# Redesigning a minibinder against a MurR/RpiR family transcriptional regulator

The target is a MurR/RpiR family transcriptional regulator from Gammaproteobacteria, possibly only one domain of it. The binder is a 67-residue minibinder. Everything below, from contacts to outcomes, was computed by a structure prediction model; no binding was measured.

Target: MAALRDTGALVGKDALVQSTELLEKVHQVYGVAASAIIGEYLTYHLLRMGISAQQFSDMHRAVMNATSLKLGDVVIAVSSSGSTKDLLHAVQLGKEHGASIIVLSNTRRSPLATLADQLLVAAKPAGPLTAGSFHSKTSAMLVIELLSQQLLETRPELAGAISDSAKATLPWLI

Starting binder: SMKLMSNKEAEEFLRERKVLEKPRIRKTDDEELYAVEYKYKGKEYFALFVFNNKTGYAVVFKDKDDD

The two are predicted to dock like this:
Amino acid sequence: MAALRDTGALVGKDALVQSTELLEKVHQVYGVAASAIIGEYLTYHLLRMGISAQQFSDMHRAVMNATSLKLGDVVIAVSSSGSTKDLLHAVQLGKEHGASIIVLSNTRRSPLATLADQLLVAAKPAGPLTAGSFHSKTSAMLVIELLSQQLLETRPELAGAISDSAKATLPWLI
Amino acid sequence: SMKLMSNKEAEEFLRERKVLEKPRIRKTDDEELYAVEYKYKGKEYFALFVFNNKTGYAVVFKDKDDD
């Protein structure tokens, strides 16, 4: 509960707005271990809004993807601690190839944060070893929802894309 | 992993497990998103449940399969 409340206070409006400006391009979502499910949801959410995105939870495949990136491409990196070595390598490689970097993390100061063009900080519960915890993941989900709200405020036509996506998957529900 | 199931199946899935926490992250006219911490067969899991009240179906994300 406290982490969710604190996340609203930590994520600045400017960071959300600037992140939504980057989200008009081709996106890759990198996240491993406990952050992989957060990345999977983010990718799903972008896709249903009609925004092209691919998820990578295997950092070998992420590194292969990073070598093909160029100016105009975007990497969204999800990591609670921001200190995961294989993720750092993949993100650094994407940046070296010209990609813009958005980082979603529970940790404001980290190696991953130094690579970010935009850093979105989700609150982390007080206490030792809380990175990757239920509350850390839950607060990351809140940041995704705030980002989505900002996207829809800026681009209200995306609501129509959500409806179109839902209709396209209805045949799978039989 | 991501899986589609009916809202009723998703509710039954959770009834068969020991739910520790289930905060609601988002509520719109059509959808409710929950982050869920639960136990099943001695292990702890994290999952996301997107219930859609208009279609009657949920999209469920699980950090690992529990079958």

The site is mostly helical. One stretch of the target, I37 to R48, offers I37, I38, Y41 and Y44 alongside the charged E40 and R48. A second, F134 to E145, offers F134, T138 and M141 with K137 and E145. L173 and I174 add a small greasy patch near the target's C-terminus.

The binder meets this surface largely with β-strands. Its F46, L48 and F61 lay on the apolar residues, R26 and E31 paired with target E145 and R48, and S1 and M2 hydrogen-bonded to target E40 through their backbones. In what follows, each mutant is compared with the template, meaning the best design up to that point.

## 1. L48->H

This replacement put histidine in place of leucine on strand 5. The complex formed by the target and the mutant was predicted to be much looser than with the template, which was kept. Binder L48 had rested on target I37, Y41 and M141, whereas H48 had no reliably placed side chain. A likely reason is that the more polar histidine suits this apolar pocket poorly.

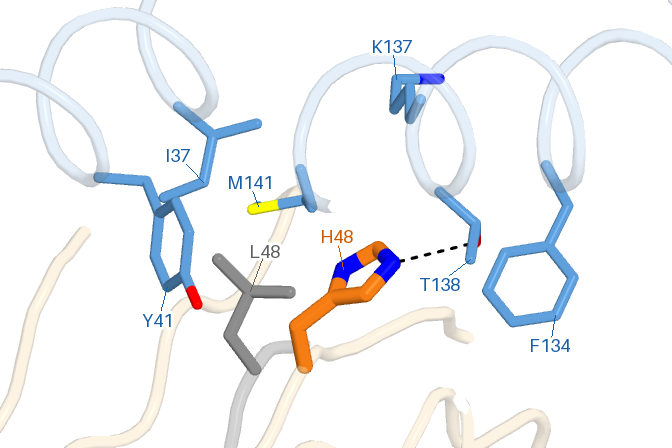
Close-up of L48->H, with the old side chain gray, the new one orange and target residues I37, Y41, F134, K137, T138 and M141 blue. Throughout, dashed lines are the polar contacts of just the one model drawn; the text goes by what most predictions agree on, which may be fewer bonds.

## 2. F46->E

Also on strand 5, glutamate replaced phenylalanine. Of the two, the template was the better binder by a wide margin, according to the prediction, and it stayed in place. F46 had covered target I37, I38, F134 and K137; the model could not settle on a position for E46. Even with K137 nearby, a charged side chain probably could not make up for the lost aromatic surface.

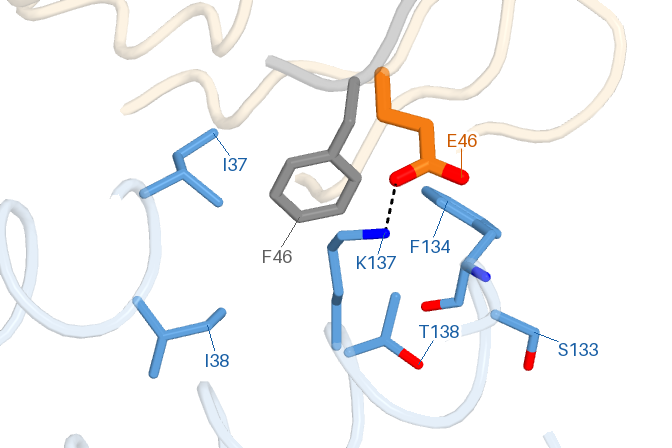
Close-up of F46->E, with target residues I37, I38, S133, F134, K137 and T138.

## 3. F61->Y

On strand 6, tyrosine replaced phenylalanine, adding a single hydroxyl. Computed outcome: a binder likely far looser than the template, so the mutant was dropped. F61 had packed against target I37, E40, Y41 and Y44, and Y61 was left without a dependable placement. The added polar group may be poorly tolerated in this contact, though the prediction does not show why so small a change cost so much.

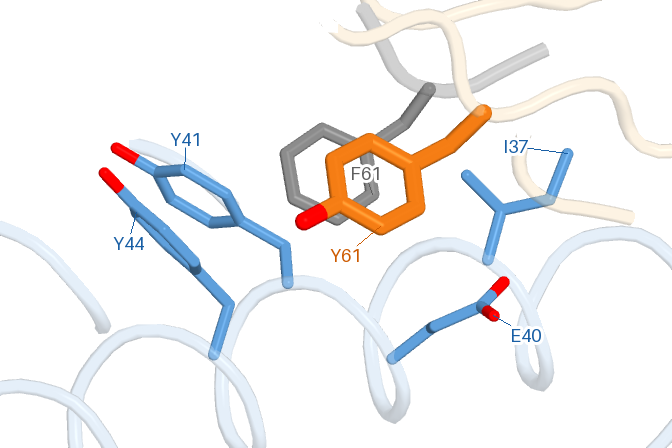
Close-up of F61->Y, with target residues I37, E40, Y41 and Y44.

## 4. E37->I

Strand 4 received isoleucine in place of glutamate. When introduced into this binder, the replacement was predicted to impair binding severely, and the template was retained. Both E37 and I37 of the binder touched target F134. Elsewhere, binder D63 gained a salt bridge with target K137, while binder L48 lost its contact with target I37. These modest shifts do not account for so large a drop.

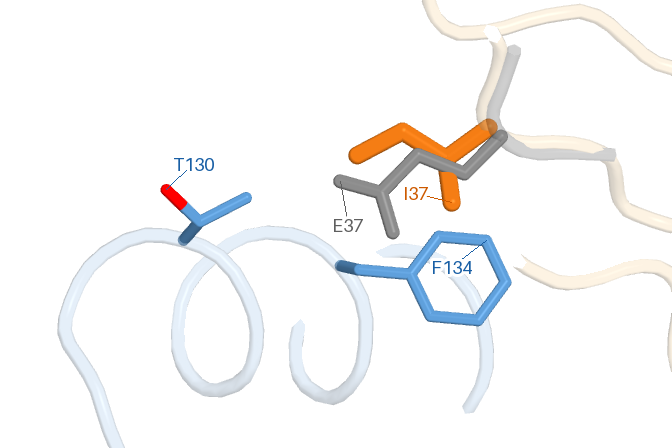
Close-up of E37->I, with target residues T130 and F134.

## 5. E37->F

The same position was given phenylalanine. The complex with this mutant was predicted to be tighter than with the template, a plain gain, and E37->F was carried forward. F37 still lay against target F134, as glutamate had, and binder I25 picked up a contact with target E145. An aromatic ring facing another aromatic ring is a plausible reason for the gain, and would fit isoleucine's failure here too.

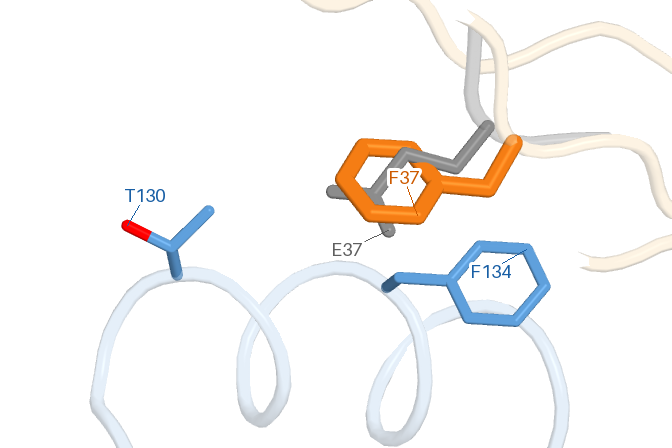
Close-up of E37->F, with target residues T130 and F134.

## 6. F46->I

Isoleucine took the place of phenylalanine on strand 5. Of the two, the template was predicted to be much the better binder, and it remained the reference. I46 kept its contacts with target F134 and K137 but lost the one F46 had made with target I37; binder I25 also let go of target E145. Isoleucine is apolar but smaller and not aromatic, so it probably covers too little of the surface.

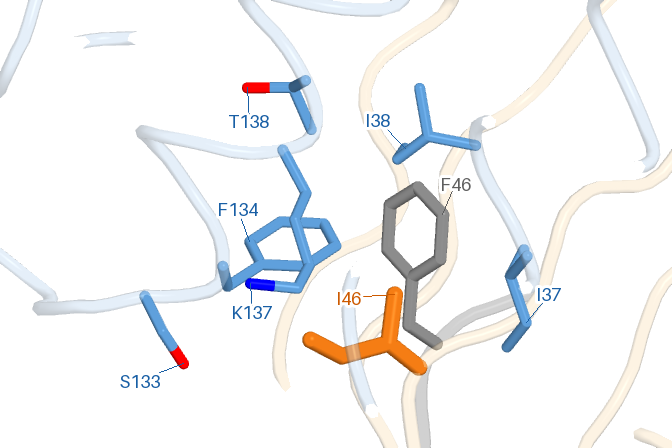
Close-up of F46->I, with target residues I37, I38, S133, F134, K137 and T138.

## 7. L33->T

Threonine replaced leucine on strand 4. Computed outcome: a binder likely much looser than the template, which stood. L33 had packed on target Y41; T33 only grazed Y41 and E145. Binder R26 lost its hydrogen bond to Y41 and binder L48 its contact with I37, while binder A35 and F46 gained T138 and M141. The shorter, more polar threonine presumably filled the space beside Y41 less well.

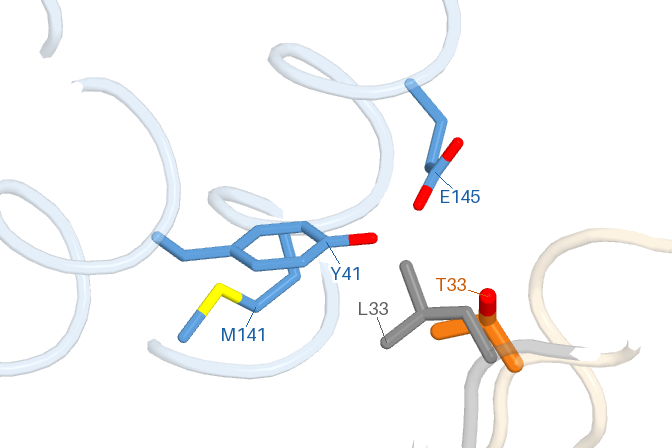
Close-up of L33->T, with target residues Y41, M141 and E145.

## 8. L48->Q

Position 48 was revisited, this time with glutamine. The replacement was predicted to impair binding to the target badly, leaving the template unchanged. L48 had again been in contact with target I37, Y41 and M141, and Q48 could not be placed with confidence. Like histidine before it, glutamine brings polarity to an apolar spot, which is the likeliest common cause.

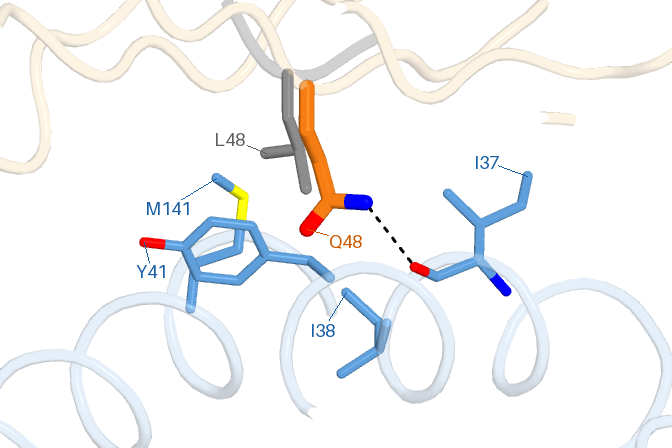
Close-up of L48->Q, with target residues I37, I38, Y41 and M141.

## 9. E31->M

On strand 4, methionine replaced glutamate. The complex with this mutant was predicted to be far looser than with the template, and the replacement was rejected. E31 had formed a salt bridge with target R48; M31 found no lasting partner. Binder E21 and R26 also lost hydrogen bonds to target H135 and Y41, and I25 its contact with E145, while F46 gained I38. Loss of the charge pairing with R48 is the simplest explanation.

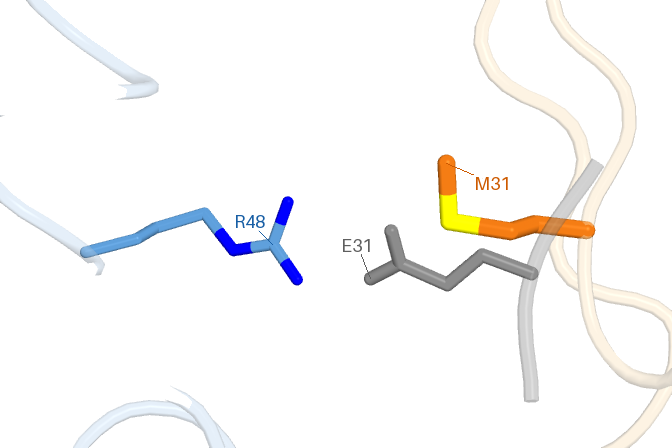
Close-up of E31->M, with target residue R48.

## 10. A47->I

Isoleucine replaced alanine on strand 5. Of the two, the template was predicted to be the better binder by far, and it was kept. A47 had made only slight contact with target I37, and I47 made none that held. The larger side chain may simply not fit here, but the contacts say little about the size of the loss.

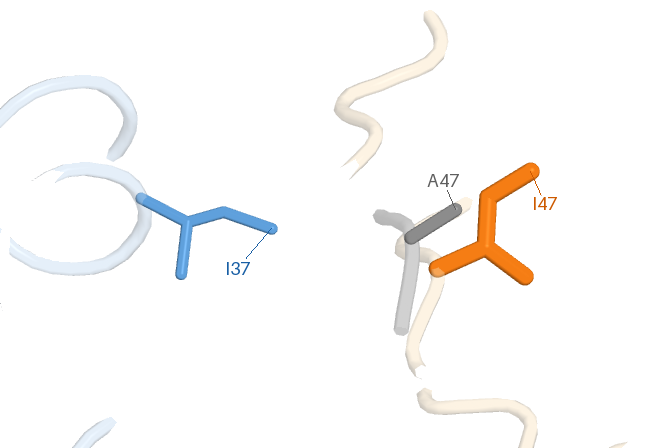
Close-up of A47->I, with target residue I37.

## 11. V50->F

Further along strand 5, phenylalanine replaced valine. Computed outcome: a binder likely much looser than the template, which was left as it was. V50 had just reached target Y41, while F50 leaned on Y44 and R48. In exchange, binder I25 lost M141, R26 its hydrogen bond to Y41, and L48 its contact with I37. The ring was perhaps too bulky to fit without disturbing its neighbors.

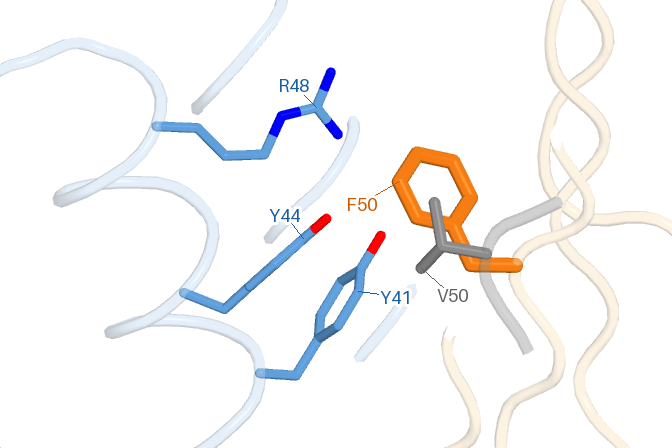
Close-up of V50->F, with target residues Y41, Y44 and R48.

## 12. V59->I

On strand 6, isoleucine replaced valine. The replacement was predicted to have essentially no effect on binding, so the template was not changed. Both side chains packed on target Y44, and binder E44 gained a hydrogen bond to target T130. One extra carbon on an already apolar side chain is a small change, consistent with the even result.

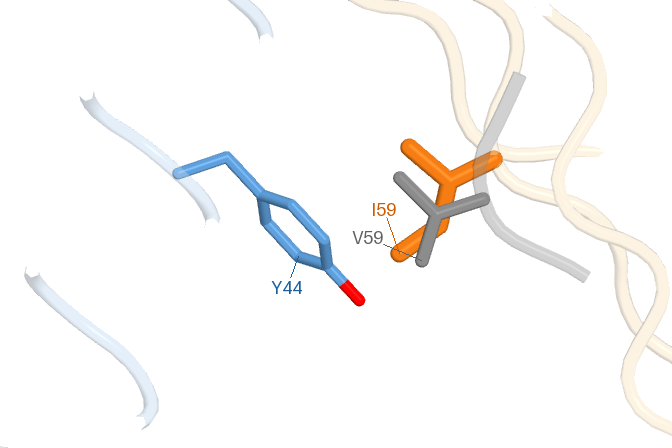
Close-up of V59->I, with target residue Y44.

## 13. E21->W

Tryptophan replaced glutamate on strand 2. The complex with this mutant was predicted to be much looser than with the template, which was retained. E21 had touched target F134 and hydrogen-bonded to target H135; W21 had no trustworthy position. Tryptophan is far larger and cannot replace glutamate's charge, either of which could underlie the loss.

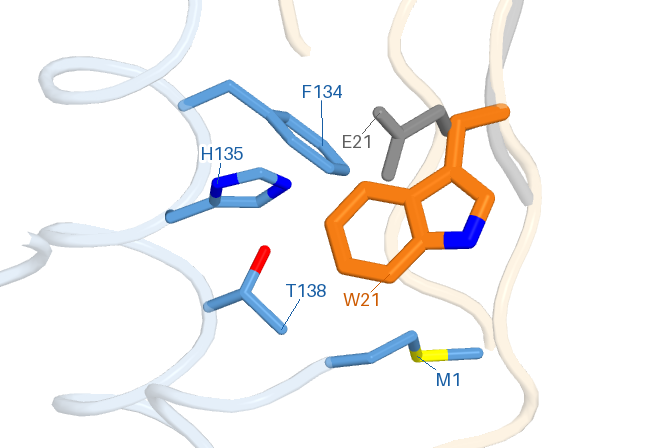
Close-up of E21->W, the mutant laid onto the earlier design's pose, with target residues M1, F134, H135 and T138.

## 14. R26->Y

On strand 3, tyrosine replaced arginine. Of the two, the template was again predicted to be much the better binder, and it stayed. R26 had paired with target E145 in a salt bridge and hydrogen-bonded to target Y41, despite lying near the like-charged R48. Y26 kept only packing against E145, and binder I25 exchanged E145 for T138. Losing the positive charge opposite E145 probably outweighed any relief from R48.

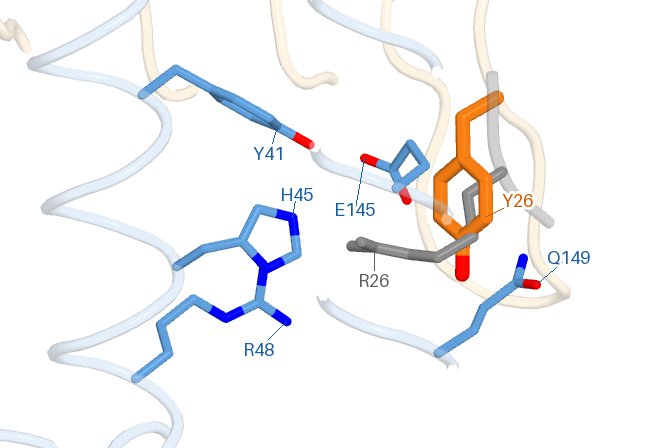
Close-up of R26->Y, with target residues Y41, H45, R48, E145 and Q149.

## 15. V50->L

Position 50 was tried again, now with leucine. Computed outcome: a binder likely tighter than the template, a plain improvement, and V50->L was carried forward. V50 had barely met target Y41, whereas L50 packed against target Y44. Leucine appears to add reach and apolar surface without the bulk of phenylalanine.

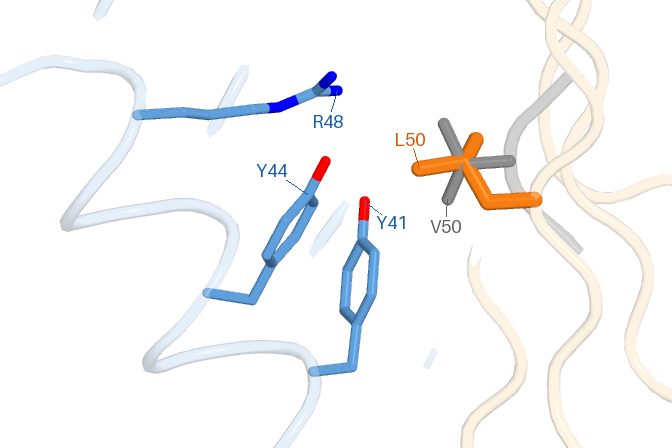
Close-up of V50->L, with target residues Y41, Y44 and R48.

## 16. V59->N

Asparagine replaced valine on strand 6. The replacement was predicted to make no real difference to binding, and the template was kept. V59 had only brushed target Y44; N59 packed on it and hydrogen-bonded to it, and binder P23 gained T138. The new hydrogen bond may have been offset by the cost of burying a polar group.

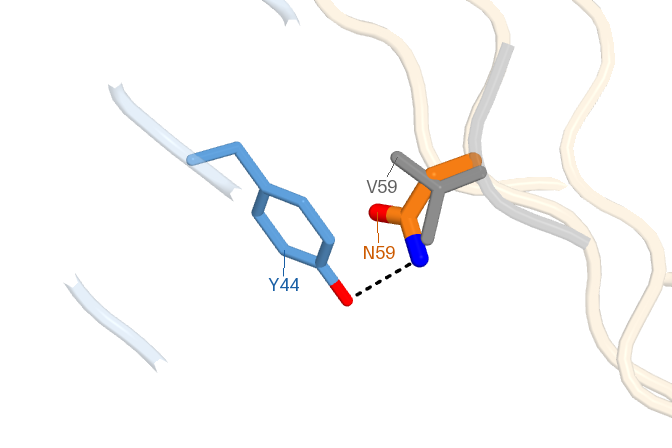
Close-up of V59->N, with target residue Y44.

## The final design

The best design carried two replacements, E37->F and V50->L, and was predicted to bind far better than the starting binder.

Final binder: SMKLMSNKEAEEFLRERKVLEKPRIRKTDDEELYAVFYKYKGKEYFALFLFNNKTGYAVVFKDKDDD

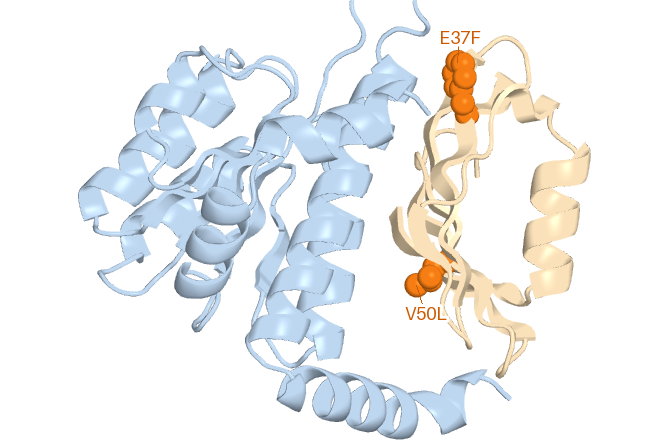
The whole final complex, with the target pale blue, the binder pale orange and the side chains that differ from the start shown as orange spheres.

## What this target wants from a binder

The predictions favor a greasy, well-fitted center. Position 48 wants leucine against target I37, Y41 and M141, since both polar substitutes failed. Position 46 wants phenylalanine: neither a charge nor a smaller aliphatic side chain sufficed. F61 and L33 are best left alone, though each was tested only once.

Around that center, charges should match. The predictions favor keeping E31 opposite target R48 and R26 opposite target E145, and keeping E21 near F134 and H135.

Shape matters as much as greasiness. Facing F134, position 37 favored phenylalanine, while isoleucine was much worse than the original glutamate. Near Y44, position 50 favored leucine over valine, but phenylalanine was too much. Position 47 seems to want a small residue. Position 59 tolerated both isoleucine and asparagine, so it offers freedom but little expected gain.

The things to avoid are polar side chains in the apolar center, loss of a paired charge, and added bulk where the fit is already close.